Student: How does the starting antibody Fv sit on its target, an archaeal Roadblock/LC7 domain-containing protein?

Target: MAPSALHWIEKDYSPRRWFAFMIEGVLRGLTDLEGVRVVLLVEQDGFVVHAQPAPLGIDSSVIESWNNLAKKAPSDALSTVVMEGGYLVLKPIQQRVLMTVCERSCNLGNVRRALQNLEWPS

Starting design: VH: QVQLVQSGAEVKKPGSSVKVSCKASGYSITRGYIHWVRQAPGQGLEWIGYIIPYSGYEEYNQNFKDKATITADESTNTAYMELSSLRSEDTAFYFCARTDTDSEYWGQGTTVTVSS VL: DIQLTQSPSSLSASVGDRVTMSCKSSQSLGSAELGFIGLAWYQQKPGKAPKLLIYWASKLNSGVPSRFSGSGSGTDFTLTISSLQPEDIATYYCHQWQYGTTFGGGTKLEIK

Co-folded model of the target and the binder:
């Protein structure tokens, strides 16, 4: 960013906000994959930090159980859970879990590959 | 009790701006999303945008991205929506709403009237 | 942009009637088998904020009377009131948040 532009400094340069926009880009990339319905970034305590679409209709107890499943896996491994109508793919990221909910008709291989190759802002 | 209380009615001239507040009580504003929705007289509902106060992420309806600015202040537990370059068609009832995984709460609404 | 078309635009019924109203999406919002369909129904009374009735197409919001139910998938969705009550006079909106955010035009419900 050029020094002469700094007199018009916008809020979008704060580290917290910048990370939020990068995370949004990741979530949108995942939701563009066929069959991906919901993507959640979840804190250790079950708080949904970010979601696509907005996090309405997923009970806190369900999210907590998914968090616990993710904690039992190695920190660099994906966990794929077969559900009645689709799949849940859990990716531990630092102190959070990225949860991807997919329809049965999704290309699970593509979803898992995208998650395995994911570059997370740090 | 979760509650959202909005600032009072505003009467504005074309070309000016307005900032509507939405003060949260009963929870921390950082624990959920805040949406803004408007409703012109006798019309349906129109989504403006939302903010995730925890992270500062904001997203707008394409029709409002040059019109509306949504912000939040954690220290006062308050969200804001500012409308710029007001026109008569911006006359509407404006609502804030909080959403979470299991719940949704609405403010009481704020009338903004734009007239010459 | 996804468009939501509600029908009928207005509806008149008697107390005790079963009432149904429709919301049609210009593109599919997903299949019913998974149950994560980003569609909600709101009730709005004059001068009041909207009240969430149904989300994920069919899940009843806490505190909402059981006479309300939602159904549908893909492009076709229905709100049903099994036995109409006087306090149900309102305008009902469908809302989708699966691909962007859209409200339908509303169905105004009146009691005869």
């Amino acid at each position: 960013m050029a020094p002469s532009a700094l007199h018009w400094i916008e809020k979008d340069y704060s580290p917290r906000r910048w990370f939020a926009f990068m995370i949004e880009g990741v979530l949108r990339g995942l939701t563009d994959l066929e069959g991906v319905r919901v993507v959640l970034l979840v804190e250790q305590d079950g708080f949904v930090v970010h979601a696509q679409p907005a996090p309405l209709g997923i009970d806190s107890s369900v999210i907590e159980s998914w968090n616990n499943l993710a904690k039992k896996a190695p920190s660099d491994a994906l966990s794929t859970v077969v559900m009645e109508g689709g799949y849940l793919v859990l990716k531990p990221i630092q102190q959070r879990v990225l949860m991807t909910v997919c329809e049965r008709s999704c290309n699970l291989g593509n979803v898992r590959r995208a998650l395995q190759n994911l570059e997370w802002p740090s | 009790q979760v509650q959202l209380v909005q600032s009072g009615a505003e009467v504005k001239k074309p070309g000016s701006s307005v900032k509507v507040s939405c003060k949260a009580s009963g929870y921390s504003i950082t624990r959920g999303y805040i949406h803004w929705v408007r409703q012109a007289p006798g019309q349906g509902l129109e989504w403006i945008g939302y903010i995730i106060p925890y992270s500062g992420y904001e997203e707008y309806n394409q029709n409002f991205k040059d019109k509306a600015t949504i912000t939040a202040d954690e220290s006062t537990n308050t969200a804001y929506m500012e409308l710029s370059s007001l026109r008569s068609e911006d006359t509407a009832f404006y609502f804030c709403a909080r959403t979470d995984t299991d719940s949704e709460y609405w403010g009481q609404g704020t009338t903004v009237t734009v007239s010459s | 942009d996804i468009q939501l078309t509600q029908s009928p635009s207005s509806l008149s019924a008697s107390v005790g009637d079963r009432v149904t109203m429709s919301c049609k999406s210009s593109q599919s919002l997903g299949s019913a088998e998974l149950g994560f369909i980003g569609l909600a129904w709101y009730q709005q009374k004059p001068g009041k904020a909207p009240k969430l009735l149904i989300y994920w197409a069919s899940k009843l919001n806490s505190g909402v009377p059981s006479r309300f139910s939602g159904s549908g998938s893909g492009t076709d969705f229905t709100l049903t009131i099994s036995s109409l009550q006087p306090e149900d006079i309102a305008t009902y909106y469908c809302h989708q948040w699966q691909y962007g955010t859209t409200f339908g035009g509303g169905t105004k419900l009146e009691i005869k």

Tutor: The structures and outcomes here are all model predictions, and experiments might show something different. H: and L: mark the antibody's heavy and light chains, each numbered sequentially; target residues have no prefix.

CDR-H1 and CDR-H2 cover the stretch from Glu43 to Pro55, with CDR-H2 also meeting the helix from Arg16 to Arg28. CDR-H3 and two light-chain tryptophans surround the loop near Leu56, while CDR-L1 reaches Arg37, Val101 and Glu103. Each mutant is built on the best design so far, the incumbent.

Student: What does H:Tyr54 to Phe do? The tyrosine hydrogen-bonds to Glu43 and, through its backbone, Arg16, and lies against Phe47 and Val49.

Tutor: Predicted affinity is lower. Phenylalanine keeps Arg16 and Val49 but loses Glu43 and Phe47, suggesting that a hydrogen-bond donor is useful beside this carboxylate.

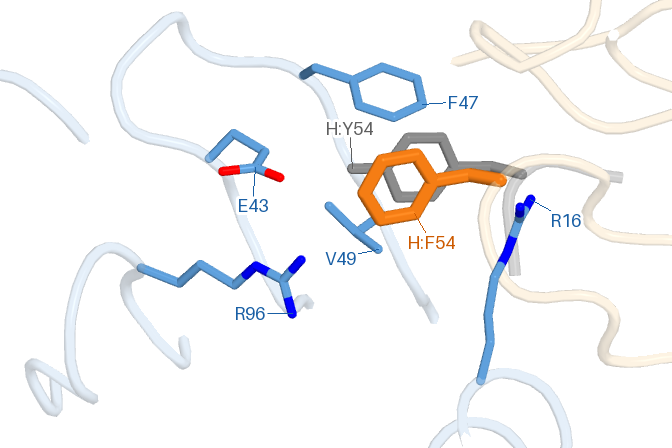
H:Tyr54 to Phe near Arg16, Glu43, Phe47 and Val49, with the old side chain gray, the new one orange and target residues blue. Each close-up shows one of several predicted models, with close polar atoms joined by dashes; the text follows the consensus of the predictions, so the two can differ.

Student: And H:Tyr50 to Ile with H:Asp100 to Arg? The tyrosine grazes Gln52, the aspartate Pro55 and Leu56.

Tutor: The pair is expected to hurt badly. Isoleucine meets Pro55, but arginine finds no lasting partner, and H:Tyr33 loses Ala54 and Pro55. Either replacement could be disturbing that packing.

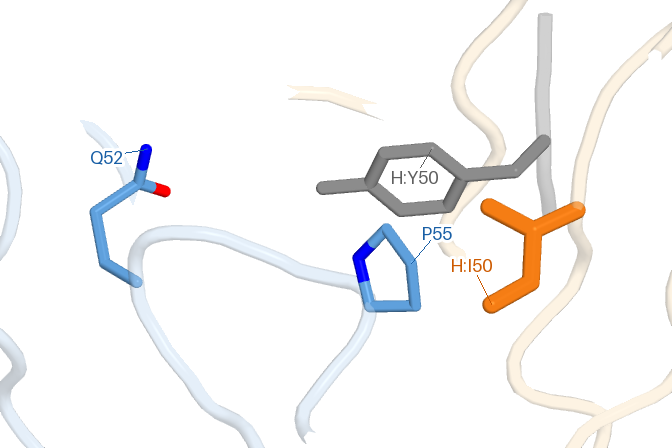
H:Tyr50 to Ile beside Gln52 and Pro55.

Student: H:Ser55 only brushes Arg16, Arg17 and Ala20. What about H:Ser55 to Met?

Tutor: It lowers predicted affinity. Methionine nestles against Ala20, Ile23, Val49 and His50, yet H:Tyr57 loses its hydrogen bond to Arg28. The added bulk may unsettle that neighbor.

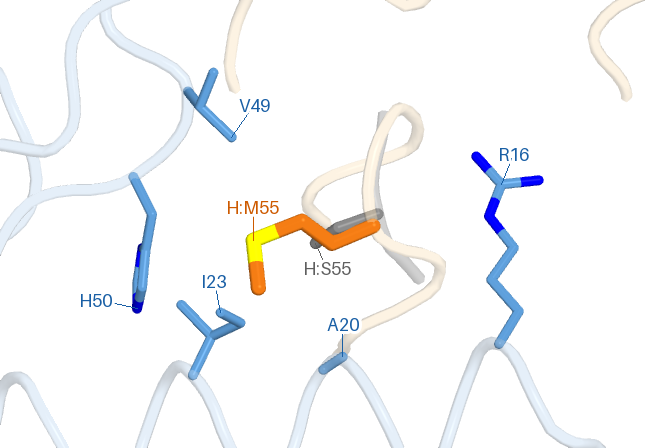
H:Ser55 to Met among Ala20, Ile23, Val49 and His50.

Student: What about L:Ala32 to Ser, where alanine has no consistent target contact?

Tutor: Predicted affinity is higher, and this mutant becomes the incumbent. The new hydroxyl hydrogen-bonds to Glu103, which probably outweighs losses elsewhere, including the salt bridge from L:Lys59 to Asp59.

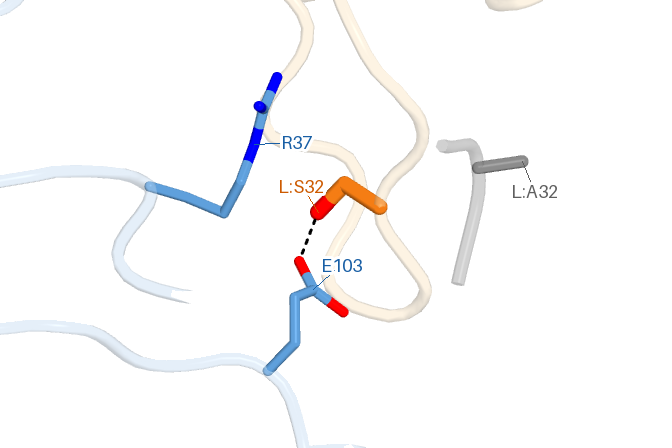
L:Ala32 to Ser near Arg37 and Glu103, with the old binder overlaid on the new pose.

Student: H:Asp102 hydrogen-bonds to Ser60 and sits near the similarly charged Asp59. How does H:Asp102 to Met fare?

Tutor: Predicted affinity is about unchanged, so the incumbent stays. Methionine rests against Ser60; relief from repulsion may roughly offset the lost hydrogen bond.

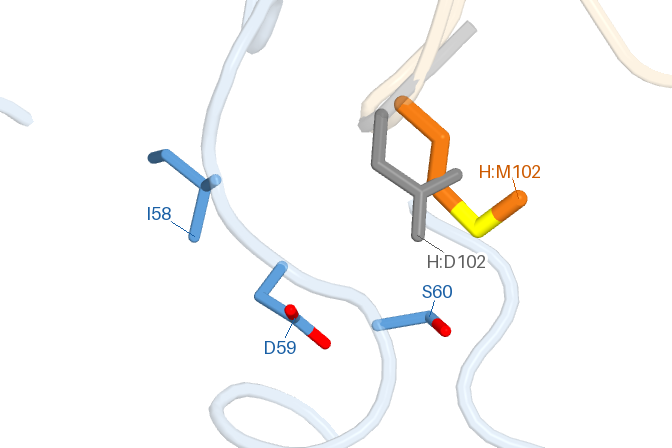
H:Asp102 to Met beside Ile58, Asp59 and Ser60.

Student: Take H:Thr30 to Ile, H:Tyr33 to Ser and L:Gly30 to Ser together. The threonine skims Phe47 and the glycine Arg37, while the tyrosine hydrogen-bonds to Ala51's backbone and covers Ala54 and Pro55.

Tutor: Predicted affinity is much lower. No reliable binding arrangement emerges, so the new contacts are unknown. Removing the tyrosine is a plausible cause, though this mutant doesn't isolate it.

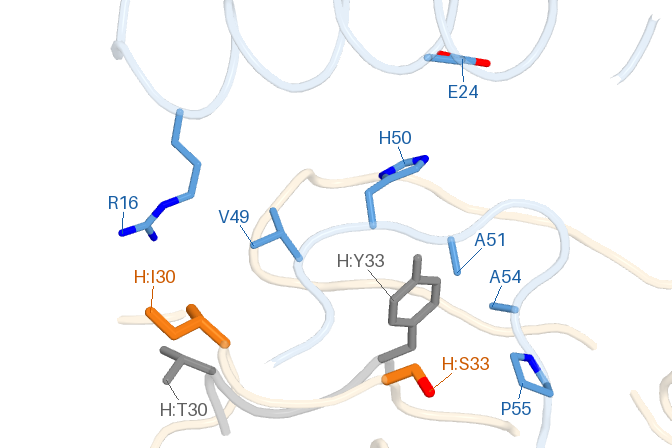
H:Tyr33 to Ser and H:Thr30 to Ile, with Arg16, Ala51, Ala54 and Pro55.

Student: What of H:Glu59 to Thr with L:Phe36 to Gly? The glutamate forms a salt bridge with Arg28; the phenylalanine contacts Val38, Ile58 and Val101, its backbone hydrogen-bonding to Arg37.

Tutor: Together they are expected to hurt greatly. Threonine loses the bridge, glycine keeps only the backbone bond, and the antibody shifts. Losing either the charge pairing or the hydrophobic cover could be responsible.

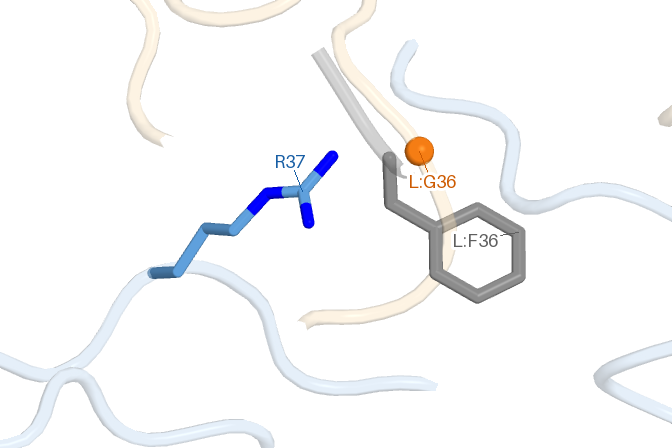
L:Phe36 to Gly near Arg37, with the old binder overlaid on the new pose.

Student: L:Leu29 also hydrogen-bonds to Arg37 through its backbone. What happens with L:Leu29 to Asp?

Tutor: Predicted affinity drops far lower. Aspartate makes no stable target contact, and heavy-chain contacts change too. Perhaps leucine supports the shape of CDR-L1, but the contacts alone don't explain so large an effect.

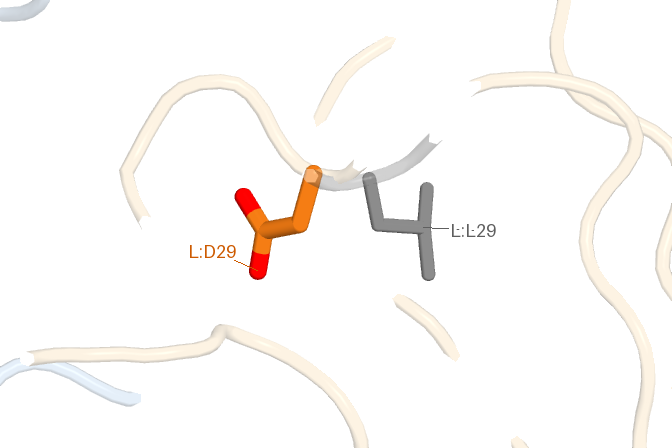
L:Leu29 to Asp, with the old binder overlaid on the new pose and no target residue close enough to draw.

Student: How about H:Tyr33 to Ser, H:Tyr54 to Lys and L:Leu34 to Ser? The tyrosines have the partners already described, and the leucine touches Met83, Gly85, Gly86 and Glu103.

Tutor: This mutant has much lower predicted affinity and cannot be placed confidently on the target. Stripping packing from several loops may be too much; lysine's own effect is unknown.

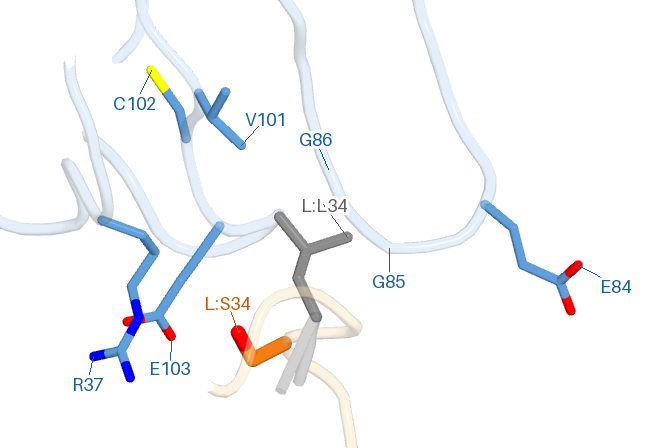
L:Leu34 to Ser near Gly85, Gly86 and Glu103.

Student: And H:Glu104 to Met with L:Phe36 to Met? The glutamate just reaches Leu56; the phenylalanine still meets Arg37, Val38, Ile58 and Val101.

Tutor: The pair is expected to help, and both replacements join the incumbent. H:Met104 packs against Leu56, while L:Met36 retains Ile58 and Val101. A nonpolar neighbor probably suits Leu56 better than a carboxylate, though either replacement could supply the gain.

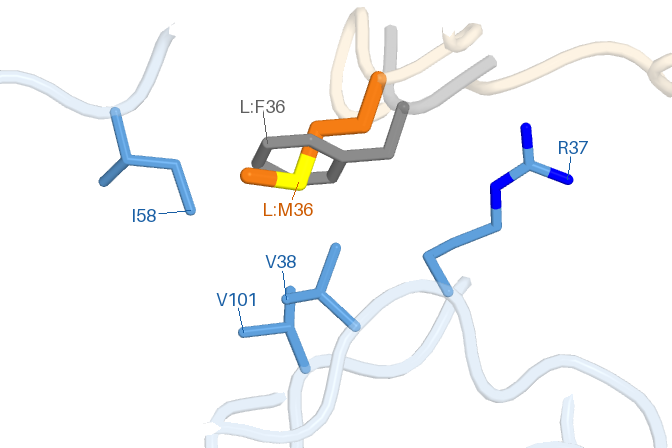
L:Phe36 to Met among Arg37, Val38, Ile58 and Val101.

Student: What follows from H:Glu59 to Asn, H:Thr99 to Pro and L:Leu34 to Ser? The glutamate pairs with Arg28, the threonine grazes Pro55, and the leucine covers Gly85, Gly86 and Glu103.

Tutor: Far lower predicted affinity, with no trustworthy model of the complex. The missing charge, the smaller light-chain side chain and proline's constraint on CDR-H3 are all possible causes.

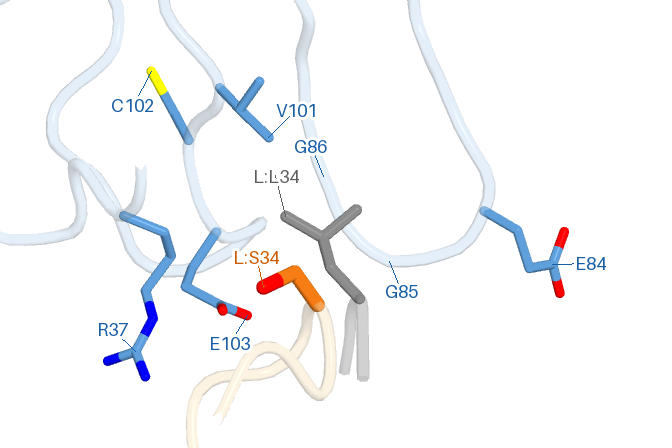
L:Leu34 to Ser near Gly85, Gly86 and Glu103, with the mutant overlaid on the earlier design's pose.

Student: What about L:Ser32 to Ala with L:Met36 to Phe? Serine hydrogen-bonds to Glu103, and methionine touches Ile58 and Val101.

Tutor: Restoring these starting residues is expected to hurt severely. Phenylalanine contacts Val38, Ile58, Trp66 and Val101, but alanine loses Glu103. That fits serine's earlier benefit, without settling methionine's share.

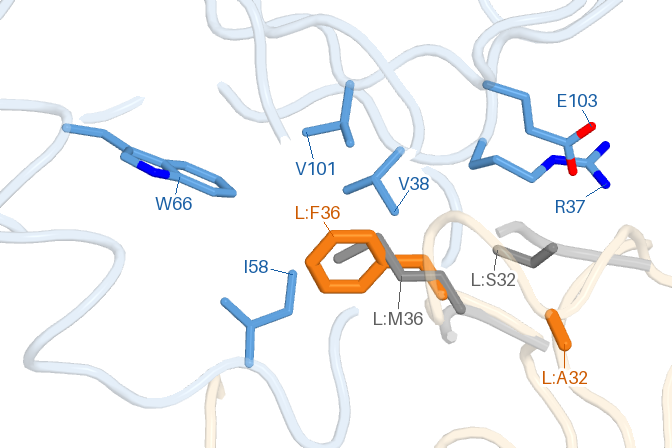
L:Met36 to Phe and L:Ser32 to Ala, with Val38, Ile58, Trp66, Val101 and Glu103.

Student: Consider H:Gly32 to Ala, H:Tyr54 to Arg and L:Gln98 to Arg. Glycine brushes Phe47, tyrosine meets Arg16, Glu43, Phe47 and Val49, and glutamine hydrogen-bonds to Arg37.

Tutor: Predicted affinity comes out higher, so all three enter the incumbent. H:Arg54 forms salt bridges with Glu43 and Asp45 while keeping tyrosine's other partners. H:Ala32 still only brushes Phe47, and L:Arg98 puts positive charge near Arg37. The salt bridges seem the likeliest benefit, but no mutant isolates them.

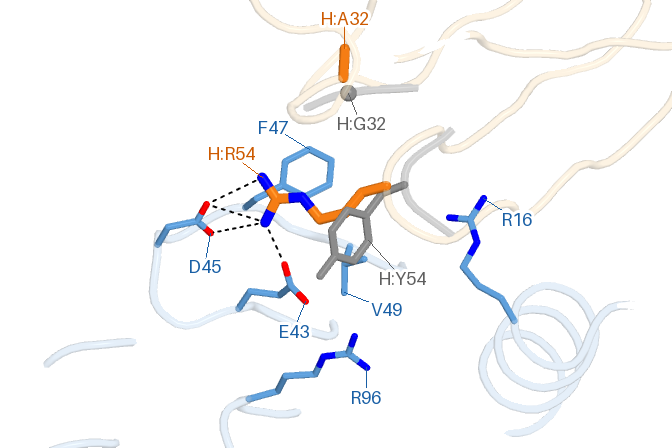
H:Tyr54 to Arg and H:Gly32 to Ala near Glu43, Asp45, Phe47 and Val49.

Student: What about H:Tyr33 to Phe, H:Glu59 to Tyr and H:Asp102 to Glu? H:Tyr33 now lies against Phe47, Ala54 and Pro55 and hydrogen-bonds to the backbones of Val48 and Ala51. H:Glu59 pairs with Arg28, and H:Asp102 meets Asp59 and Ser60.

Tutor: Predicted affinity is sharply lower. H:Phe33 touches Ala51 and Ala54 without those hydrogen bonds, H:Tyr59 has no steady partner, and H:Glu102 keeps only a bond to Ser60. The lost polar contacts probably add up.

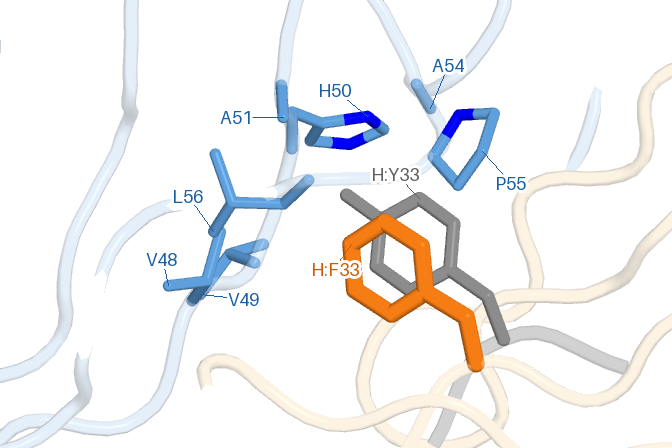
H:Tyr33 to Phe beside Val48, Ala51, Ala54 and Pro55.

Student: And H:Tyr33 to Leu alone, starting from those same contacts?

Tutor: It is expected to hurt a great deal. Leucine scarcely reaches Ala54, and H:Arg54 loses its bridge to Asp45. Tyrosine apparently anchors this region, with a ring for packing and a hydroxyl for the target's backbone.

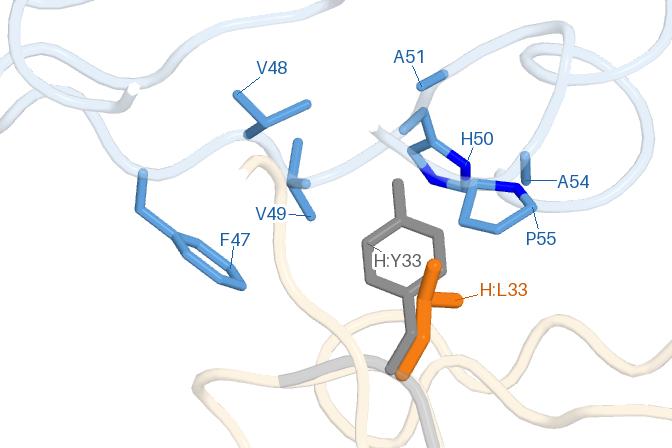
H:Tyr33 to Leu beside Phe47, Val48, Ala51, Ala54 and Pro55.

Student: Which design is best overall?

Tutor: The incumbent carrying H:Gly32 to Ala, H:Tyr54 to Arg, H:Glu104 to Met, L:Ala32 to Ser, L:Phe36 to Met and L:Gln98 to Arg. Its predicted affinity is much higher than the starting design's, and its interface is modelled confidently.

Final design: VH: QVQLVQSGAEVKKPGSSVKVSCKASGYSITRAYIHWVRQAPGQGLEWIGYIIPRSGYEEYNQNFKDKATITADESTNTAYMELSSLRSEDTAFYFCARTDTDSMYWGQGTTVTVSS VL: DIQLTQSPSSLSASVGDRVTMSCKSSQSLGSSELGMIGLAWYQQKPGKAPKLLIYWASKLNSGVPSRFSGSGSGTDFTLTISSLQPEDIATYYCHQWRYGTTFGGGTKLEIK

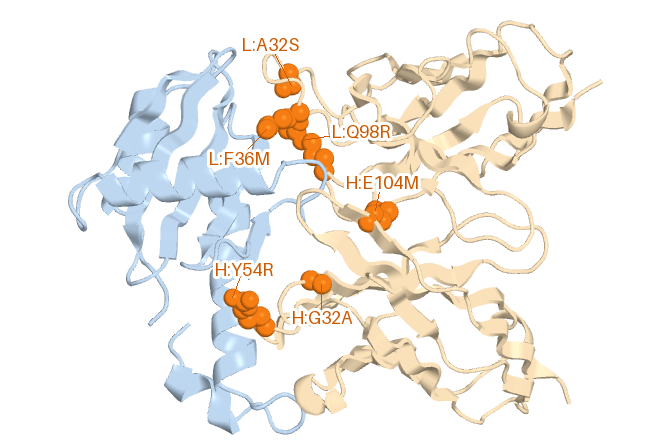
The whole final complex, with the target pale blue, the binder pale orange and side chains that differ from the start as orange spheres.

Student: So what does this target want from a binder?

Tutor: The predictions favor tyrosine at H:33, bonding to the backbones of Val48 and Ala51, and a small hydroxyl at L:32 for Glu103. They also favor keeping L:Leu29 and placing a hydrogen-bond donor at H:54 for Glu43, with arginine reaching Asp45 as well.

Less certainly, because the evidence comes from combined replacements, they favor glutamate at H:59 for Arg28 and nonpolar side chains at H:104 against Leu56, L:34 against Gly85 and Gly86, and L:36 against Val101.

They argue against methionine at H:55, aspartate at L:29, H:Ile50 combined with H:Arg100, and shrinking the side chains that carry the packing. Extra contact alone is not enough: a replacement should suit its partner's chemistry and leave those anchors in place.